# Substitutions in a minibinder against ribosomal protein uS17

The target is bacterial uS17, an RNA-binding protein of the small ribosomal subunit.

Target sequence: MSSAANPARGSRKSEIGVVTSDKTAKTRRVEIDRLVSHPKYGKFQRRRTVAIAHDEEQISHAGDLVEIVETRPISKTKHWRVVRVIRSSASASDQADS

Starting binder, 66 residues: PSWSEADALNASYQFLRWADRQGGGFDPEAFLRVLRERASPDVVRRVEPRFRRDIERLRRRLRARQ

Folding the sequences together gives this model.
């Protein structure tokens, strides 16, 4: 089954990044780092993209690693949604109960 | 659409880099759940063993740092 066979509507690209700002309720600034190889120079270069994502349930905070999904624009700058927090301190505190 | 192998490797790099900066307290199974949801079984089969080795290497490096 080819993934290219289902582009009938805008694709929902999924990215993983780090929340760098949670100043506004329901809005998160997410930085996405990629490591790309330059065959010509033989070095890895970092490429950083910033996404402004909507977090309706306010589940993410600055410092969290999150998954975001591209969506129709919610505003002029918000075309992403936070779909999950990949690492949450809530899971660690559950194990700390003794 | 599902992640390509390149997308999955890039996502694993993001998790490993973030985990390294945290210095501990990371949960590799949380990343693997996302991988299994976003990638085909074939991509998961190719990426998961590499990710687990990278996680073990990271854990050893972090312990040696302390």
């Amino acid at each position: 089954m080819s993934s290219a066979a289902n582009p009938a509507r805008g694709s929902r690209k999924s990215e993983i990044g780090v929340v760098t700002s949670d100043k506004t309720a329901k809005t998160r600034r997410v930085e996405i780092d990629r490591l790309v190889s330059h065959p010509k120079y033989g070095k890895f270069q970092r490429r950083r993209t910033v996404a402004i994502a909507h977090d309706e349930e306010q589940i993410s905070h600055a410092g969290d690693l999150v998954e975001i999904v591209e969506t129709r624009p919610i505003s002029k700058t918000k075309h992403w949604r936070v779909v999950r927090v990949i690492r949450s301190s809530a899971s660690a505190s559950d194990q700390a109960d003794s | 659409p599902s992640w390509s192998e390149a997308d999955a490797l890039n996502a694993s790099y993001q998790f490993l880099r973030w985990a390294d900066r945290q210095g501990g307290g990371f949960d590799p199974e949380a990343f693997l759940r996302v991988l299994r949801e976003r990638a085909s079984p074939d991509v998961v089969r190719r990426v998961e063993p590499r990710f687990r080795r990278d996680i073990e290497r990271l854990r050893r490096r972090l312990r040696a740092r302390q």

The site lies mostly on the target's strands. It mixes hydrophobic residues (Ile16, Val18, Leu35, Leu65, Ile86) with charged ones (Asp33, Arg34, Arg46, Glu67, Arg84), and the binder meets it mainly with two helices. Each variant makes substitutions in the binder and is compared with the running best. All structures and binding outcomes here are computed, not measured.

## Y13V + E37A

Q: What's the likely effect of Y13V + E37A?

A: Likely a large loss in predicted binding. In the starting design, Tyr13 on the first helix rests against target Leu35, and Glu37 on the second forms a salt bridge with target Arg84. Valine has less reach and alanine has no charge, so either could be responsible. The variant has no reliable pose to inspect.

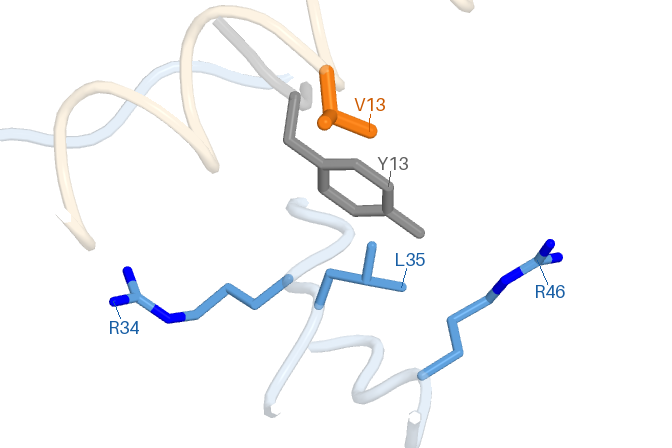
Y13V near target Arg34, Leu35 and Arg46, with the old side chain gray, the new one orange and target residues blue. Here and below, any dashes link polar atoms that lie close in one sampled model; the description keeps to bonds found in a majority of the models.

## A11E

Q: If A11E were made, would you call the result a stronger or weaker binder?

A: Much weaker, by prediction. Binder Ala11, on the first helix, sits against target Ile16. With glutamate there, no convincing complex emerges. A longer, charged side chain is probably hard to accommodate against this hydrophobic surface.

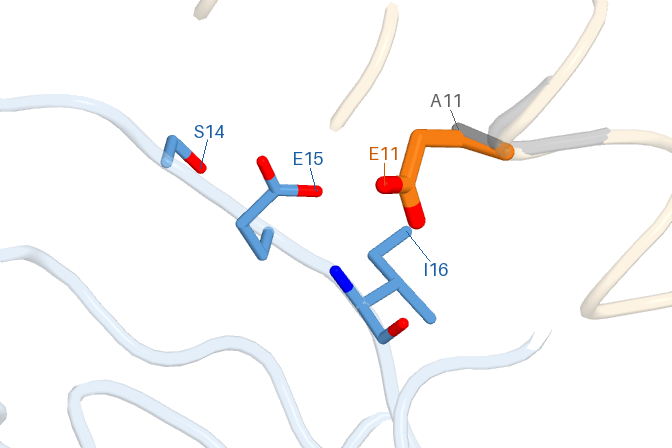
A11E laid onto the earlier design's pose, near target Ser14, Glu15 and Ile16.

## W18L

Q: Would the W18L variant outcompete the running best for the target?

A: No, it is predicted to lose. Trp18, on the binder's first helix, touches target Val18, Leu65 and Arg87 and hydrogen-bonds to the backbone of Gly63. Leucine keeps only Val18 and Leu65. Binder Gln22 and Phe26 pick up Arg87, but this apparently cannot replace a broad ring with its own hydrogen-bond donor.

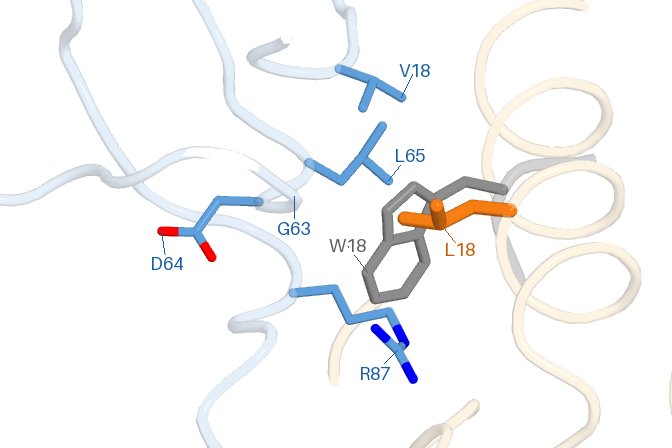
W18L with target Val18, Gly63, Asp64, Leu65 and Arg87.

## A11S + G25H

Q: Would one anticipate the A11S + G25H variant to bind the target less well than the running best?

A: No; better binding is predicted. Serine is small enough to keep alanine's place against target Ile16. In the binder's loop, Gly25 has a backbone hydrogen bond to target Arg87, whereas His25 has no lasting contact, and nearby binder Asp27 now touches target Ser88. The loop may settle differently, but neither substitution can be credited alone. Both carry forward in the new running best.

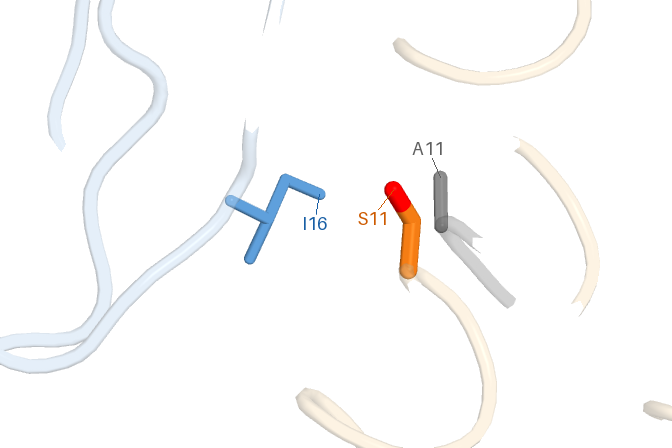
A11S beside target Ile16.

## D7S + A30M

Q: What's the likely effect of D7S + A30M?

A: Likely a large drop in modelled binding. Binder Asp7 forms a salt bridge with target Arg34, while serine makes no persistent contact. On the second helix, replacing Ala30 with methionine trades target Arg87 for Ile86, and binder Asp27 stops packing against target Ser88. The missing charge pair, the added bulk or both could be responsible.

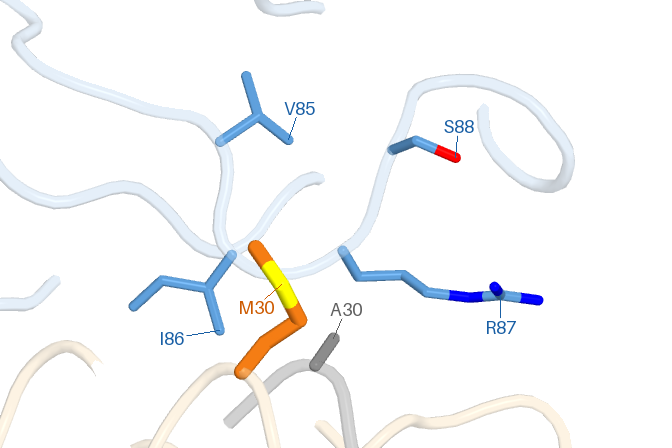
A30M with target Val85, Ile86, Arg87 and Ser88.

## Q14V

Q: If Q14V were made, would you call the result a stronger or weaker binder?

A: Stronger, according to the prediction. Gln14, on the binder's first helix, touches target Ile16, Ile32 and Asp33 and hydrogen-bonds to the Asp33 backbone. Valine keeps only the packing against Ile16 and Asp33. However, binder Asn10 now bonds to that backbone, and binder Tyr13 bonds to target Arg46. A compact hydrophobic group may suit Ile16 while letting its neighbours settle. Val14 joins Ser11 and His25 in the running best.

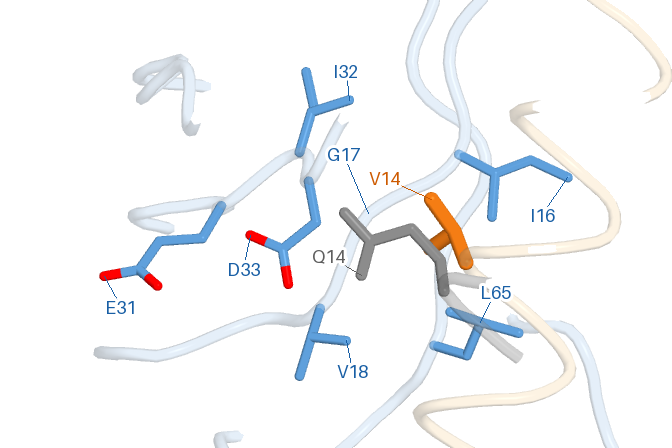
Q14V among target residues including Ile16, Ile32 and Asp33.

## R38Q

Q: Would the R38Q variant outcompete the running best for the target?

A: No, it is expected to lose by a wide margin. Arg38, on the binder's second helix, forms a salt bridge with target Glu67, despite lying near the positive Arg84. Glutamine hydrogen-bonds to Glu67 and touches target Ser14, while binder Asp27 loses its packing on target Ser88. The charge pair seems worth more than relief from the nearby repulsion.

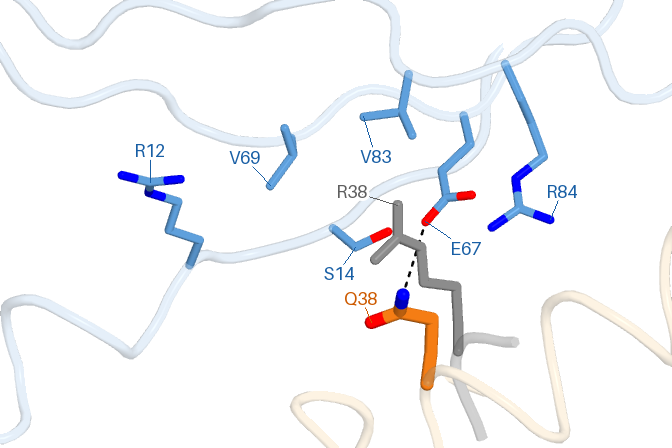
R38Q among target residues including Ser14, Glu67 and Arg84.

## S11L + R38I

Q: Would one anticipate the S11L + R38I variant to bind the target less well than the running best?

A: Yes, much weaker binding is predicted. No dependable pose is found. Leucine may crowd target Ile16 where serine fits, and isoleucine cannot reproduce the salt bridge from binder Arg38 to target Glu67. Both explanations agree with earlier variants, but their shares cannot be separated.

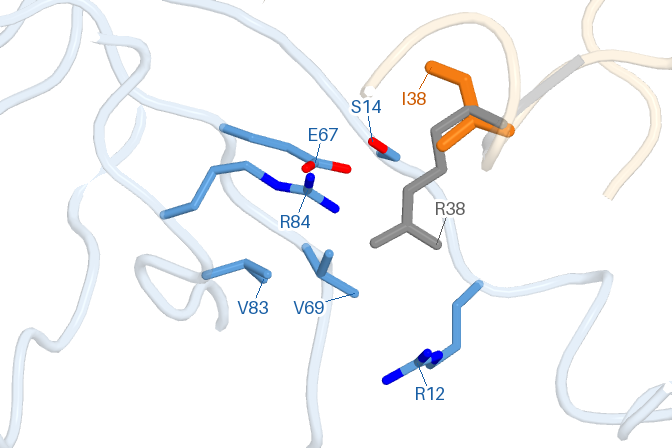
R38I laid onto the earlier design's pose, near target Ser14, Glu67 and Arg84.

## W18Y + R38Y

Q: What's the likely effect of W18Y + R38Y?

A: Likely a steep loss in predicted binding. The modelled complex is too uncertain to read. Tyrosine is aromatic, but may not reproduce how binder Trp18 covers target Val18 and Leu65 while bonding to Gly63. At binder position 38, it removes the charge facing target Glu67, which might be enough by itself.

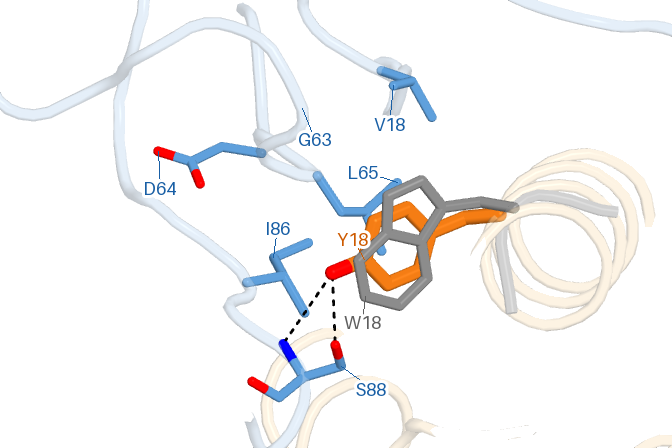
W18Y among target residues including Val18, Gly63 and Leu65.

## S2G + N10Q

Q: If S2G + N10Q were made, would you call the result a stronger or weaker binder?

A: Neither; predicted binding is comparable to before. Binder Ser2 only grazes target Arg12 and Ser14, so glycine gives up little. Gln10 keeps the amide chemistry of Asn10, bonding to the target backbone at Asp33 and Leu35 and resting against Arg34.

Elsewhere, binder Tyr13 gains target Arg34 and binder Arg21 pairs with target Asp33, while binder Phe15 and Asp27 lose packing on target Ile86 and Ser88. The running best stays unchanged.

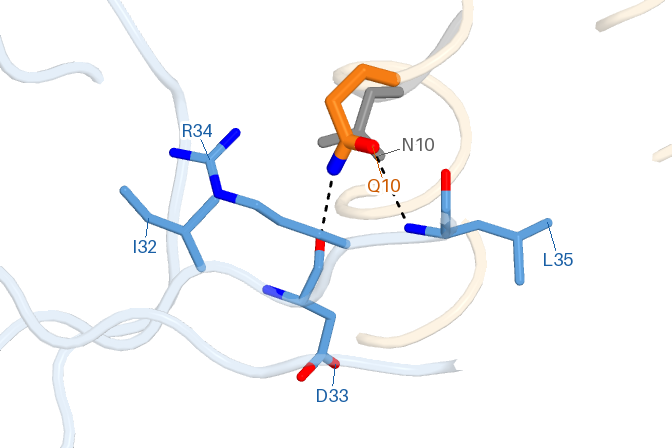
N10Q with target Ile32, Asp33, Arg34 and Leu35.

## Y13F + D27F

Q: Would the Y13F + D27F variant outcompete the running best for the target?

A: No, it is expected to lose. Binder Phe13 still meets target Leu35 but lacks the hydroxyl that bonds to Arg46. In the loop, Phe27 lies against target Arg87, replacing Asp27's contact with Ser88 and hydrogen bond to the Ser89 backbone.

The pose shifts. New contacts include a salt bridge from binder Asp7 to target Lys13, but binder Trp3 and Asn10 lose their bonds to the target backbone at Ser14 and Asp33. Lost polar anchoring may explain the result, with either substitution contributing.

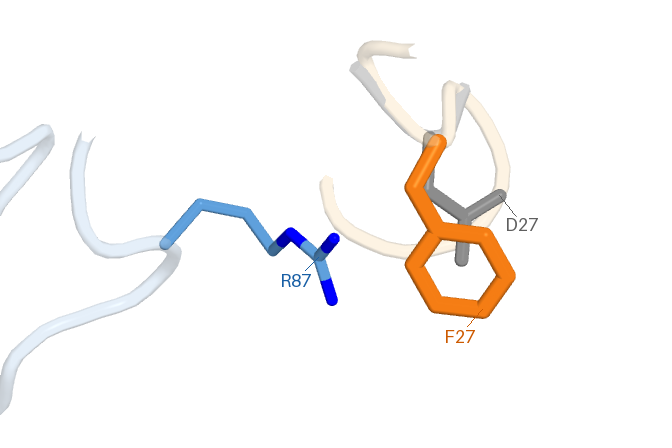
D27F near target Arg87, with the old binder laid onto the new pose.

## Y13R

Q: Would one anticipate the Y13R variant to bind the target less well than the running best?

A: Yes, weaker binding is predicted. Binder Tyr13 packs against target Leu35 and hydrogen-bonds to Arg46. Arginine loses both interactions and puts its own positive charge against Arg46. Repulsion may be why the pose moves, with binder Phe15, Asp27 and Val34 losing packing on target Ile86, Ser88 and Arg84, respectively.

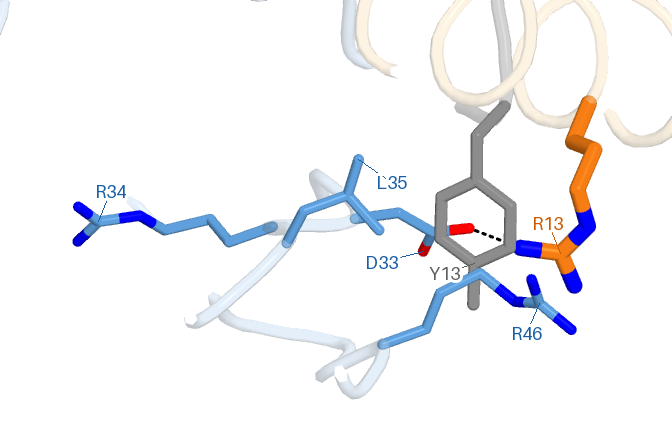
Y13R with target Asp33, Arg34, Leu35 and Arg46.

## F31L

Q: What's the likely effect of F31L?

A: Likely a loss in computed binding. In the running best, Phe31 on the second helix only brushes target Ile86, and leucine has no sustained contact. That small difference explains little. The ring may instead support the binder's own packing, since binder Phe15, Asp27 and Val34 all lose target contacts.

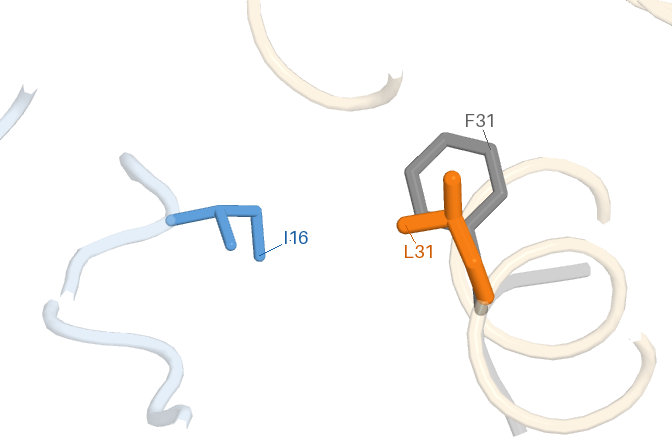
F31L near target Ile16.

## V14G

Q: If V14G were made, would you call the result a stronger or weaker binder?

A: Weaker, as modelled. Binder Val14 fits against target Ile16 and Asp33, whereas glycine hardly reaches Asp33 and Leu65. The hydrogen bonds from binder Asn10 to target Asp33 and from binder Tyr13 to target Arg46 also disappear. Glycine probably leaves a gap and may loosen the helix.

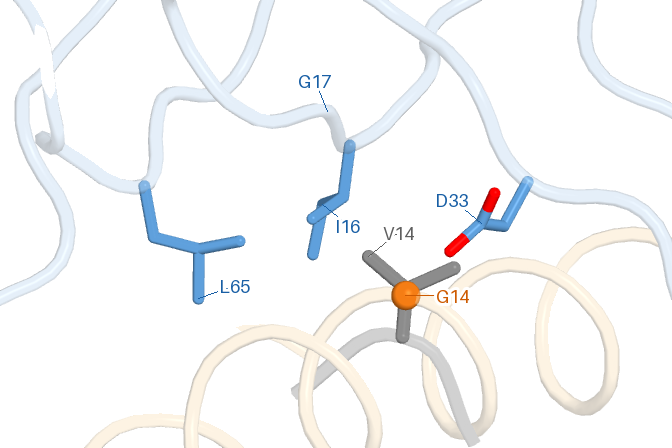
V14G with target Ile16, Gly17, Asp33 and Leu65.

## R17Y

Q: Would the R17Y variant outcompete the running best for the target?

A: No, it is predicted to lose heavily. Arg17, on the binder's first helix, forms a salt bridge with target Asp33 near the positive Arg46. Tyrosine replaces that charge with a rigid ring, and no trustworthy pose results. The salt bridge may matter more than the neighbouring like charge.

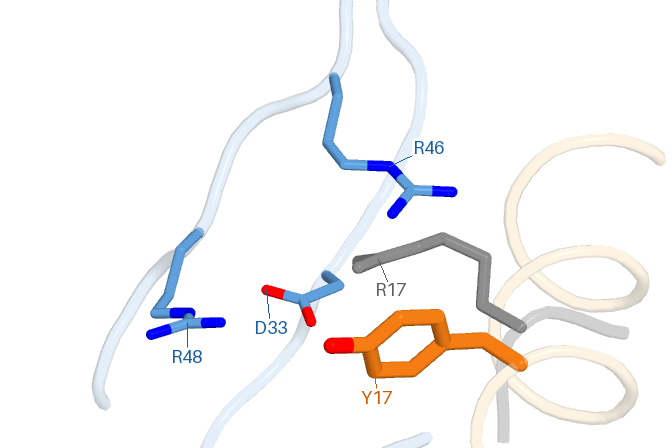
R17Y with target Asp33, Arg46 and Arg48.

## V14I

Q: Would one anticipate the V14I variant to bind the target less well than the running best?

A: No, comparable binding is expected. Like valine, isoleucine is branched and hydrophobic, and it meets the same target residues, Ile16 and Asp33. Binder Arg38 also gains contact with target Ser14. The extra carbon seems to fit without adding much, and the running best keeps Val14.

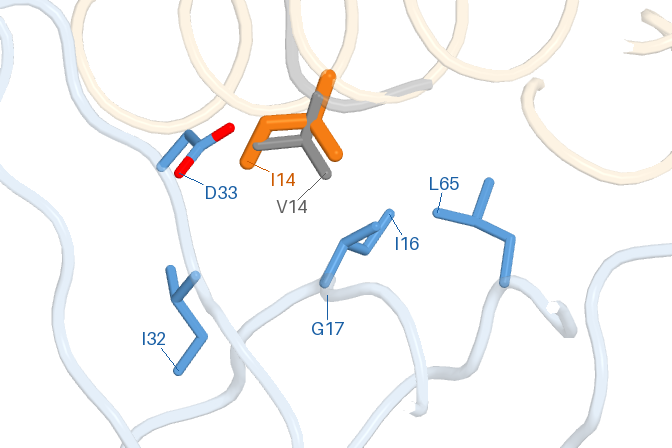
V14I among target residues including Ile16, Asp33 and Leu65.

## R17K + A30Y

Q: What's the likely effect of R17K + A30Y?

A: Likely a major loss in predicted binding. Binder Lys17 preserves the salt bridge to target Asp33, now lying near Arg48 rather than Arg46. Binder Tyr30 leans on target Arg87, which Ala30 scarcely touches. Binder Asn10 and Tyr13 lose their hydrogen bonds to target Asp33 and Arg46. Lysine's different geometry or tyrosine's bulk could be disturbing the fit.

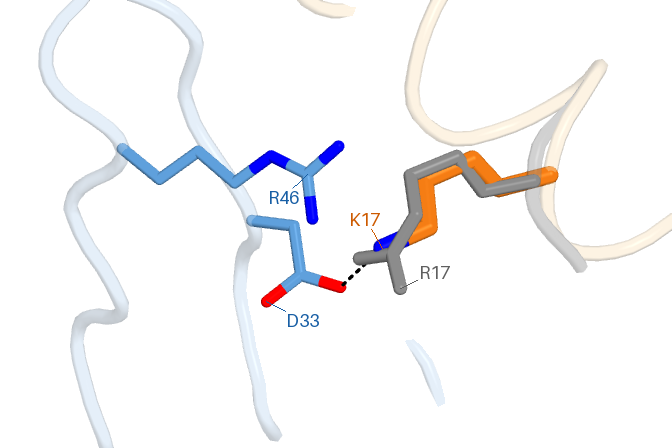
R17K with target Asp33 and Arg46.

## V34I

Q: If V34I were made, would you call the result a stronger or weaker binder?

A: Much weaker, in the prediction. On the binder's second helix, valine and isoleucine both contact target Arg84 and Ile86. Binder Asn10 loses its bond to the target Asp33 backbone, but the contacts hardly explain so large a drop. Space at position 34 may simply be tight.

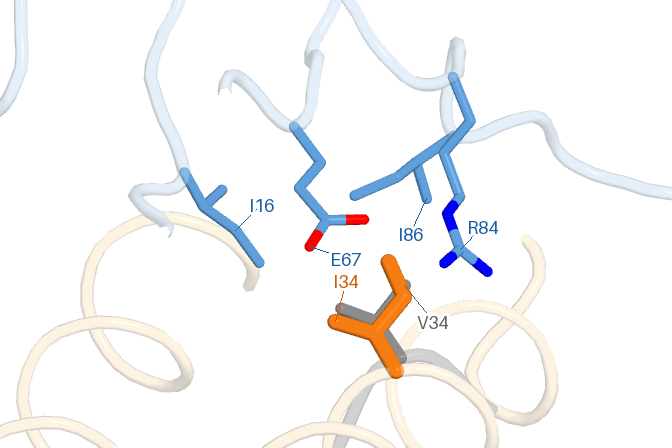
V34I with target Ile16, Glu67, Arg84 and Ile86.

## The overall best: A11S + Q14V + G25H

This design is predicted to bind far better than the starting one, with a confidently modelled interface.

Final sequence: PSWSEADALNSSYVFLRWADRQGGHFDPEAFLRVLRERASPDVVRRVEPRFRRDIERLRRRLRARQ

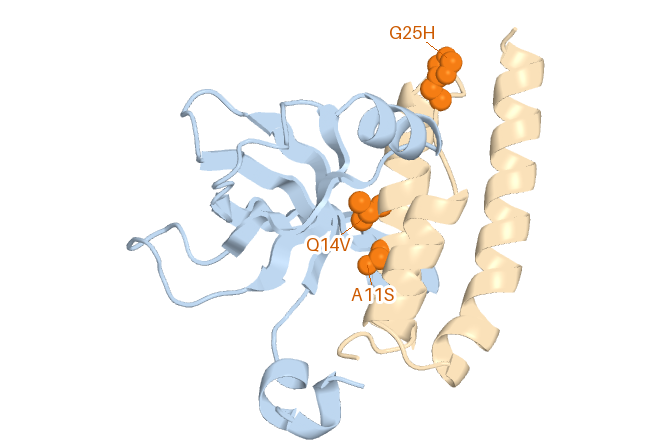
The final complex, with the target pale blue, the binder pale orange and side chains that differ from the start as orange spheres.

## What this target wants from a binder

The predictions favor a close fit over target Ile16, with a small residue at binder position 11 and valine or isoleucine at 14. They favor binder Trp18 over target Val18 and Leu65, and binder Val34 against target Arg84 and Ile86. Binder Phe31 seems to help indirectly.

Around that packing, they favor an amide at binder position 10 for the target backbone at Asp33 and Leu35, and binder Tyr13 for target Leu35 and Arg46. Binder Arg17 and Arg38 supply the charges for target Asp33 and Glu67. Binder Asp27 and Glu37 also look worth keeping, though neither is changed alone.

The predictions discourage glutamate at binder position 11, arginine at 13, glycine at 14, leucine at 18 or 31, isoleucine at 34, and neutral replacements at 17 or 38. Bulk at position 30 is suspect too, but appears only in paired substitutions.